Tuning an antibody against a bacterial zinc finger protein

Our target is a bacterial zinc finger CHC2-type domain-containing protein: MAGYSPALLDEIRTGIDLVDLIGRFVNLRKAGVNFKGLCPFHSEKTPSFMVNPKKGIFHCFGCGVGGDAFGFLMRQDRLTFPEAVRALAR

We start from this antibody Fv, with heavy (HC) and light (LC) chains each numbered sequentially: VH: QVQLKQSGAELMKPGASVKISCKATGYPIIDYALEWVKQRPGHGLEWIGEILAYSGQGNYNEKFKGKATLTADTSSNTAYMQLSSLTSEDSAVYYCARAGLHKKGPKRDPGMAFWGQGTSVTVSS VL: DIQLTQSPASLSASVGETVTITCRASGNINNKLAWYQQKQGKSPQLLVYNANTLEDGVPSRFSGSGSGTQYSLKINSLQPEDFGNYYCQHSKSFPFTFGGGTKLELK

All structures and effects here are computed predictions, and none is confirmed by experiment.

We begin with HC p.Tyr54Leu and LC p.Ser93Gln. HC Tyr54, in CDR-H2, lies against target Asp68, Phe70, Met74 and Phe81, and hydrogen-bonds to Asp68 and the Gly71 backbone. LC Ser93, in CDR-L3, touches target His42. The pair is predicted to weaken binding sharply, so the parent sequence, our best so far, stays. No reliable complex emerges, perhaps because leucine lacks tyrosine's ring and hydroxyl.

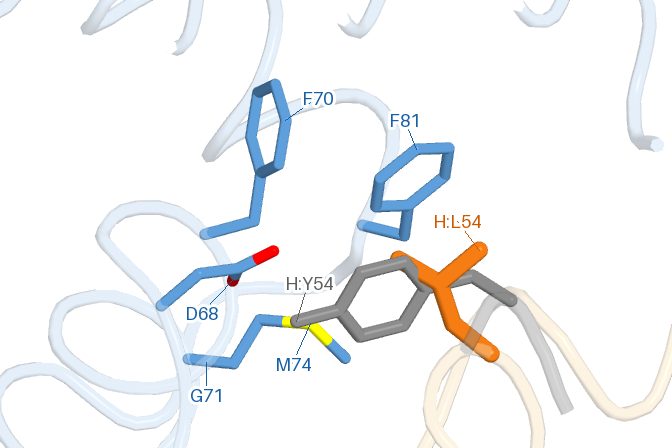
HC p.Tyr54Leu, old side chain gray and new orange, with target Asp68, Phe70, Gly71, Met74 and Phe81 in blue. Here and below, any dashes link polar atoms that lie close in one sampled model; the description keeps to bonds found in a majority of the models.

Next, HC p.Tyr32Arg replaces a CDR-H1 ring that rests on target Thr80. This is predicted to weaken binding. Arginine still reaches Thr80, but a flexible, charged chain may cover it less well.

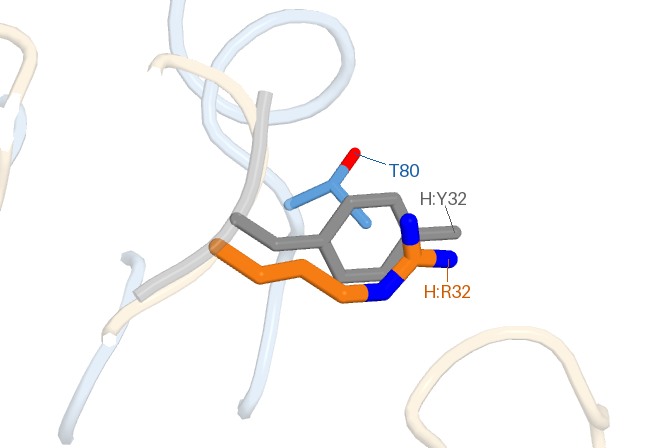
HC p.Tyr32Arg beside target Thr80.

Staying in CDR-H1, we combine HC p.Ile30Thr and HC p.Tyr32Phe, where the old residues touch target Phe81 and Thr80, respectively. The combination is predicted to strengthen binding and becomes the parent sequence. HC Thr30 now meets target Ala2, while HC Phe32 keeps a ring on Thr80. Either substitution could be responsible.

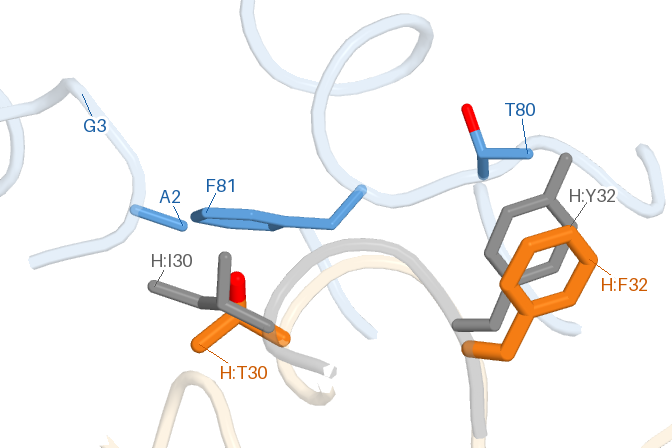
HC p.Ile30Thr and p.Tyr32Phe with target Ala2, Gly3, Thr80 and Phe81.

What about HC p.Thr30Leu, at that contact with target Ala2? It is predicted to weaken binding. Leucine turns to target Phe81, as isoleucine does, which suggests that this position prefers something small and polar to a larger hydrophobe.

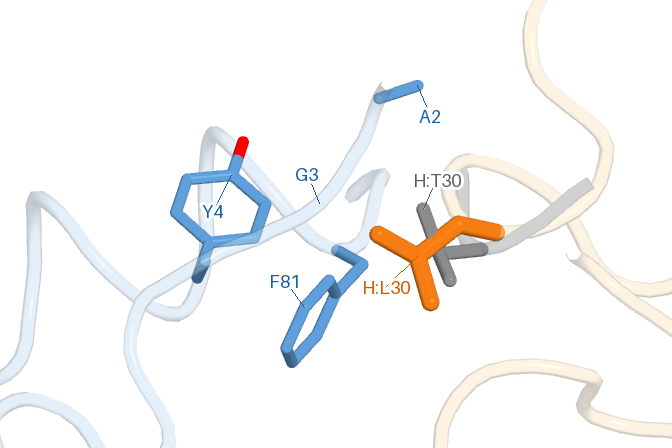
HC p.Thr30Leu with target Ala2, Gly3, Tyr4 and Phe81.

Now take HC p.Asp31Tyr with HC p.Phe32Pro. The aspartate touches target Pro82 and shares a backbone hydrogen bond with Phe81, while the phenylalanine covers Thr80. Binding is predicted to weaken greatly, and the antibody cannot be placed with confidence. Proline might distort the loop, or tyrosine might crowd it.

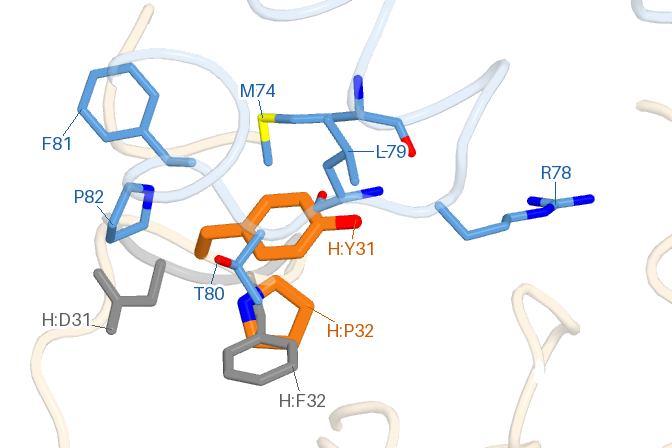
HC p.Asp31Tyr and p.Phe32Pro overlaid on the parent's pose, near target Thr80, Phe81 and Pro82.

Another design pairs HC p.Tyr54Leu, at the target patch around Phe70, with HC p.Asp109Ser, at a CDR-H3 salt bridge to target Arg78. Together they are predicted to weaken binding severely. We have no dependable structure, but losing both a ring and a charge is a plausible cause.

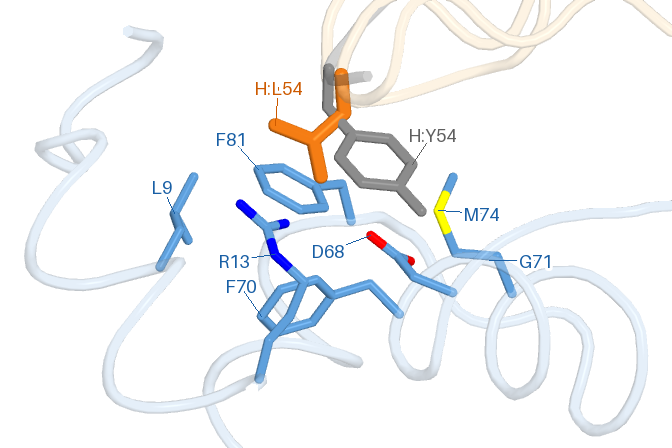
HC p.Tyr54Leu overlaid on the parent's pose, near target Asp68, Phe70, Met74 and Phe81.

HC p.Phe32Gly and HC p.Asp109Pro change the residues facing target Thr80 and Arg78. They are predicted to weaken binding greatly, leaving the binding mode uncertain. Glycine loosens a backbone and proline constrains it, so either loop could lose its shape.

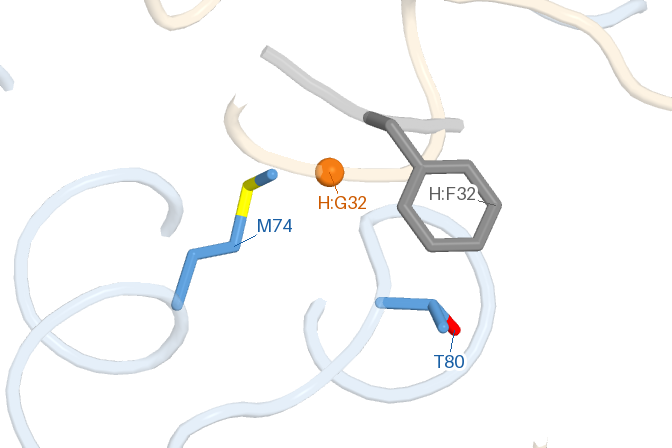
HC p.Phe32Gly with target Met74 and Thr80.

With HC p.Phe32Pro and HC p.Tyr54Val, we exchange the rings on target Thr80 and the Phe70 patch. Binding is predicted to weaken sharply. No convincing complex forms, possibly because neither small replacement can cover the same surface.

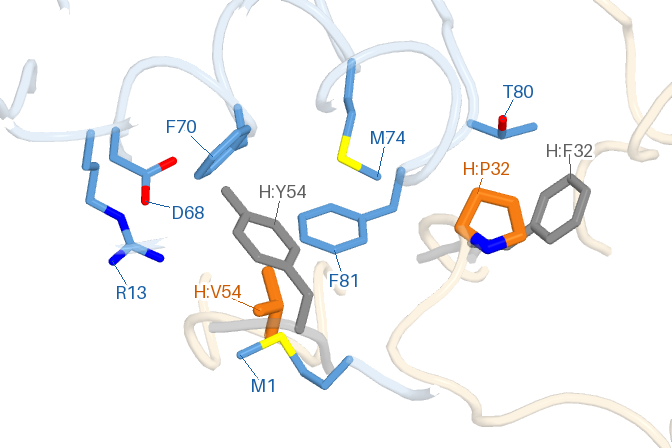
HC p.Tyr54Val and p.Phe32Pro with target Asp68, Phe70, Met74, Thr80 and Phe81.

Then comes HC p.Tyr54Ile, at the same patch, alongside HC p.Arg108Glu, whose CDR-H3 arginine only grazes target Arg78. This is predicted to weaken binding greatly, with no trustworthy pose. The tyrosine's richer contacts make its loss the likelier cause, though the design cannot separate the two.

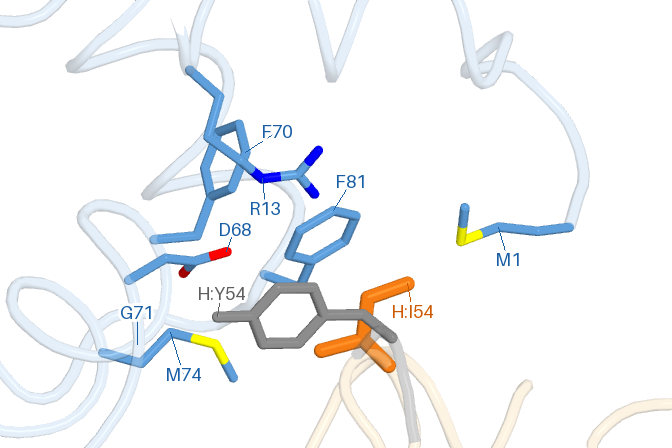
HC p.Tyr54Ile with target Asp68, Phe70, Gly71, Met74 and Phe81.

Over in CDR-L3, LC p.Phe94Trp changes a ring lying against target Val65 and Arg75. Predicted binding is essentially unchanged, so we keep the parent sequence. Tryptophan retains both contacts, reaches target Phe41 and Cys63, and adds a backbone hydrogen bond with Phe41. Notice that extra contacts need not bring a gain.

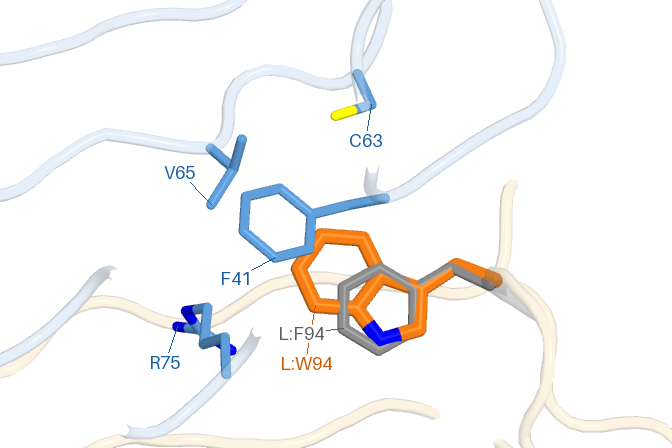
LC p.Phe94Trp with target Phe41, Cys63, Val65 and Arg75, the parent overlaid on the new pose.

In the same loop, consider LC p.Ser93Glu and LC p.Phe94Tyr, with the serine on target His42 and the ring on Val65 and Arg75. These are predicted to strengthen binding, and both enter the parent sequence. Keeping those contacts, LC Glu93 adds hydrogen bonds to target Ser43, while LC Tyr94 hydrogen-bonds to target Arg75 and, backbone to backbone, to Phe41. Tryptophan makes that backbone bond too, so the new polar side-chain groups seem the better explanation, though neither is tested alone.

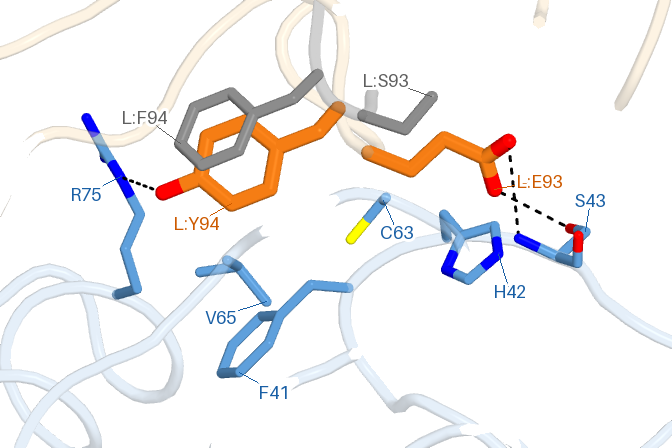
LC p.Ser93Glu and p.Phe94Tyr with target Phe41, His42, Ser43, Val65 and Arg75.

We turn to HC p.Leu52Ser and LC p.Phe96Ile. The CDR-H2 leucine touches target Met74, and the CDR-L3 phenylalanine touches target Arg75. The pair is predicted to weaken binding severely. Without a reliable pose, we can only suspect lost packing against this target helix.

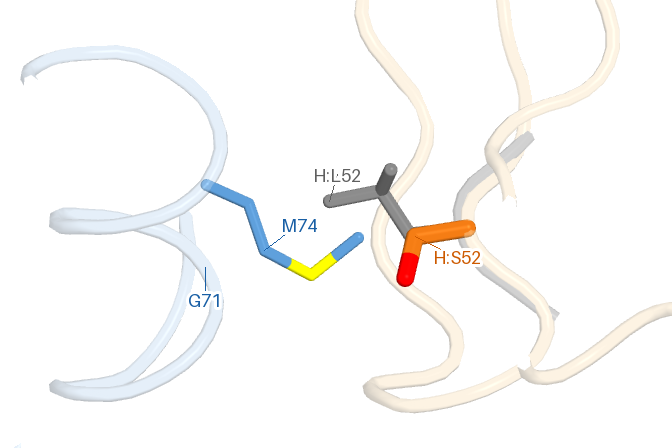
HC p.Leu52Ser overlaid on the parent's pose, beside target Gly71 and Met74.

LC p.Tyr94Pro replaces the tyrosine that engages target Phe41, Val65 and Arg75. Binding is predicted to weaken. Proline merely touches Phe41, probably because it has neither a backbone NH to donate nor the reach for Arg75.

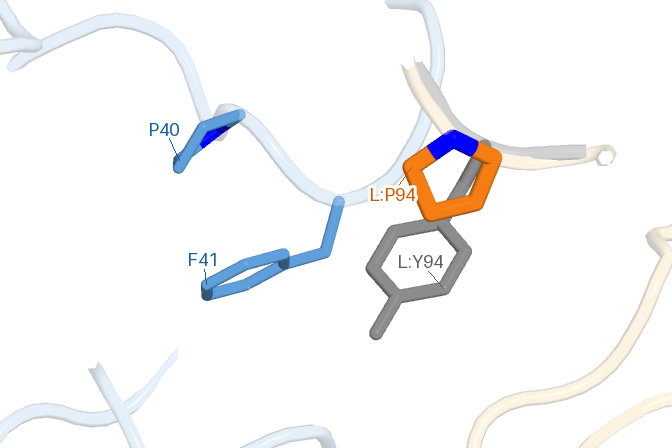
LC p.Tyr94Pro with target Pro40 and Phe41, the parent overlaid on the new pose.

Next are HC p.Gln57Asn and HC p.Pro106His. The CDR-H2 glutamine rests on target Gly66, and the CDR-H3 proline brushes target Asp77, Arg78 and Leu79. Predicted binding holds level, and neither is kept. Asparagine hydrogen-bonds to Arg75 and the Gly66 backbone, while histidine finds no lasting contact. Target Arg78 trades its salt bridge with HC Asp109 for bridges with HC Glu35 and Glu50, so gains and losses may cancel.

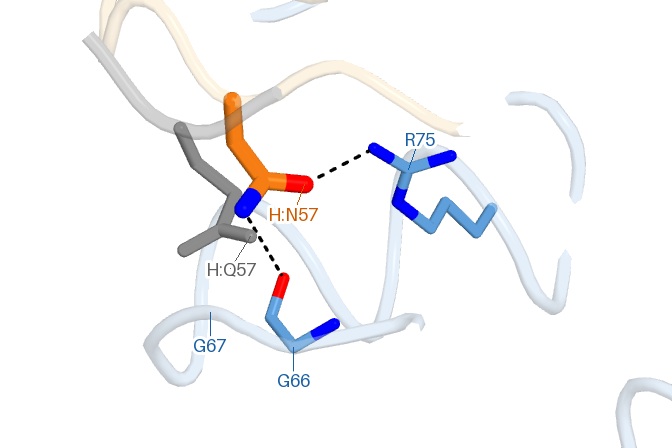
HC p.Gln57Asn with target Gly66, Gly67 and Arg75.

HC p.Leu52Gln and HC p.Tyr54Gln alter two residues that meet target Met74, the tyrosine also spanning Asp68, Phe70, Gly71 and Phe81. They are predicted to weaken binding greatly, and no clear binding mode remains. Flexible polar amides are probably a poor match for this largely hydrophobic surface.

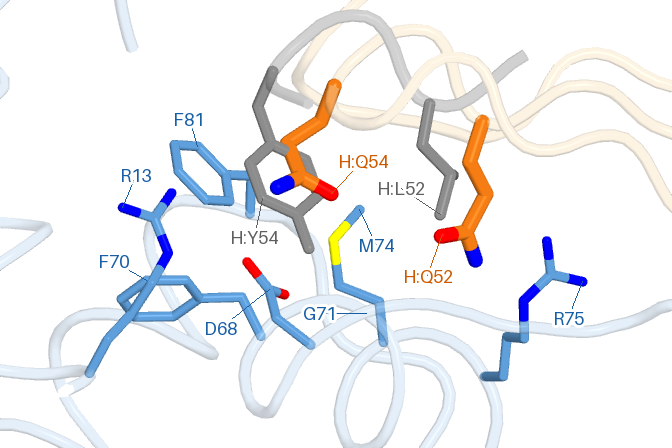
HC p.Leu52Gln and p.Tyr54Gln with target Asp68, Phe70, Met74, Arg75 and Phe81.

Now we try HC p.Gln57Met and HC p.Arg108Trp, at the contact with target Gly66 and the glancing one with Arg78. Binding is predicted to stay about the same, so the parent sequence stands. Methionine keeps Gly66 and its backbone hydrogen-bonds to target Arg75, while tryptophan has no steady partner. Arg78 again pairs with HC Glu35 and Glu50. Both substituted positions appear tolerant.

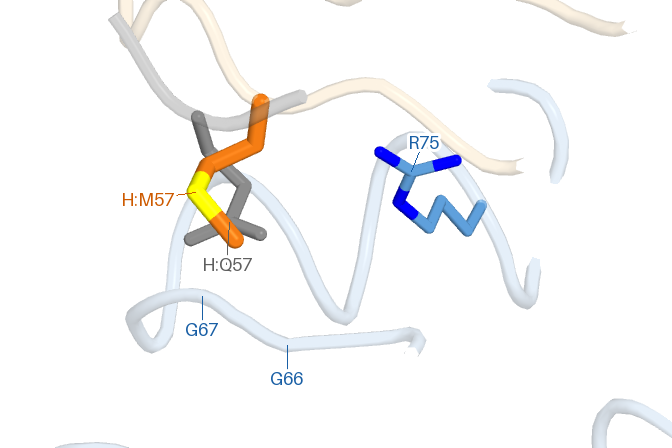
HC p.Gln57Met with target Gly66, Gly67 and Arg75.

Nearby in CDR-H2, HC p.Asn59Val replaces an asparagine that touches target Val65 and hydrogen-bonds to the Gly66 backbone. It is predicted to strengthen binding greatly and joins the parent sequence. Valine gives up the hydrogen bond but stays on Val65, where a nonpolar partner likely fits better. HC Leu52 also gains target Gly71. Target Arg78 switches to HC Glu35 and Glu50, but since neutral designs show that too, the switch alone is unlikely to explain the gain.

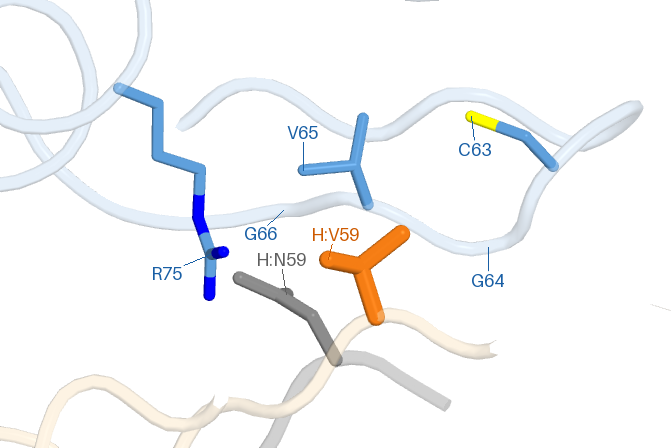
HC p.Asn59Val with target Cys63, Gly64, Val65, Gly66 and Arg75.

That gives our best design, predicted to bind far more strongly than the start. It carries HC p.Ile30Thr, p.Tyr32Phe and p.Asn59Val, with LC p.Ser93Glu and p.Phe94Tyr: VH: QVQLKQSGAELMKPGASVKISCKATGYPITDFALEWVKQRPGHGLEWIGEILAYSGQGVYNEKFKGKATLTADTSSNTAYMQLSSLTSEDSAVYYCARAGLHKKGPKRDPGMAFWGQGTSVTVSS VL: DIQLTQSPASLSASVGETVTITCRASGNINNKLAWYQQKQGKSPQLLVYNANTLEDGVPSRFSGSGSGTQYSLKINSLQPEDFGNYYCQHSKEYPFTFGGGTKLELK

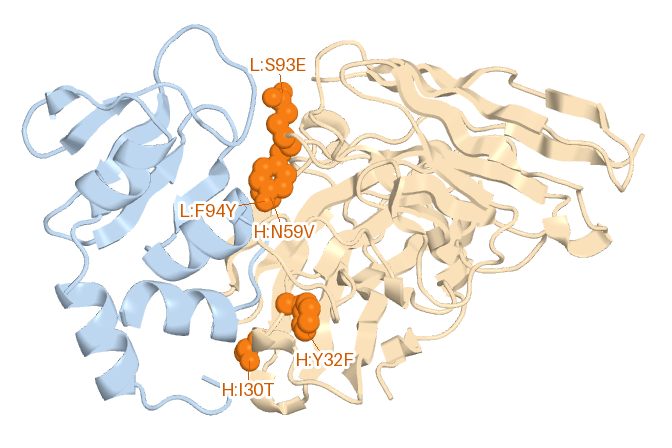
The final complex, target pale blue and antibody pale orange, with side chains that differ from the start as orange spheres.

So what does this target want? The predictions favor hydrophobic cover for its helix around Phe70 and Met74, supplied by HC Leu52 and HC Tyr54, with the tyrosine also hydrogen-bonding to target Asp68. They favor a compact nonpolar residue at HC 59 against target Val65, the clearest single gain. In CDR-H1, they favor threonine over leucine at HC 30, the backbone bond from HC Asp31 to target Phe81, and a ring at HC 32 on target Thr80.

Around that core, the favored design offers acidic HC Glu35 and Glu50 to target Arg78, with HC Glu50 also bridging to Arg75, and HC Asp109 and LC Phe96 lying against Arg78. It places a hydrogen-bond acceptor at LC 93 for target Ser43, and tyrosine at LC 94 for target Phe41, Arg75 and Arg78.

The predictions argue against arginine at HC 32 and proline at LC 94. They also disfavor every design that replaces HC Tyr54, makes HC 52 polar, puts glycine or proline at HC 32, or changes HC Asp31, HC Asp109 or LC Phe96, although those substitutions all come in pairs and their individual costs remain unknown.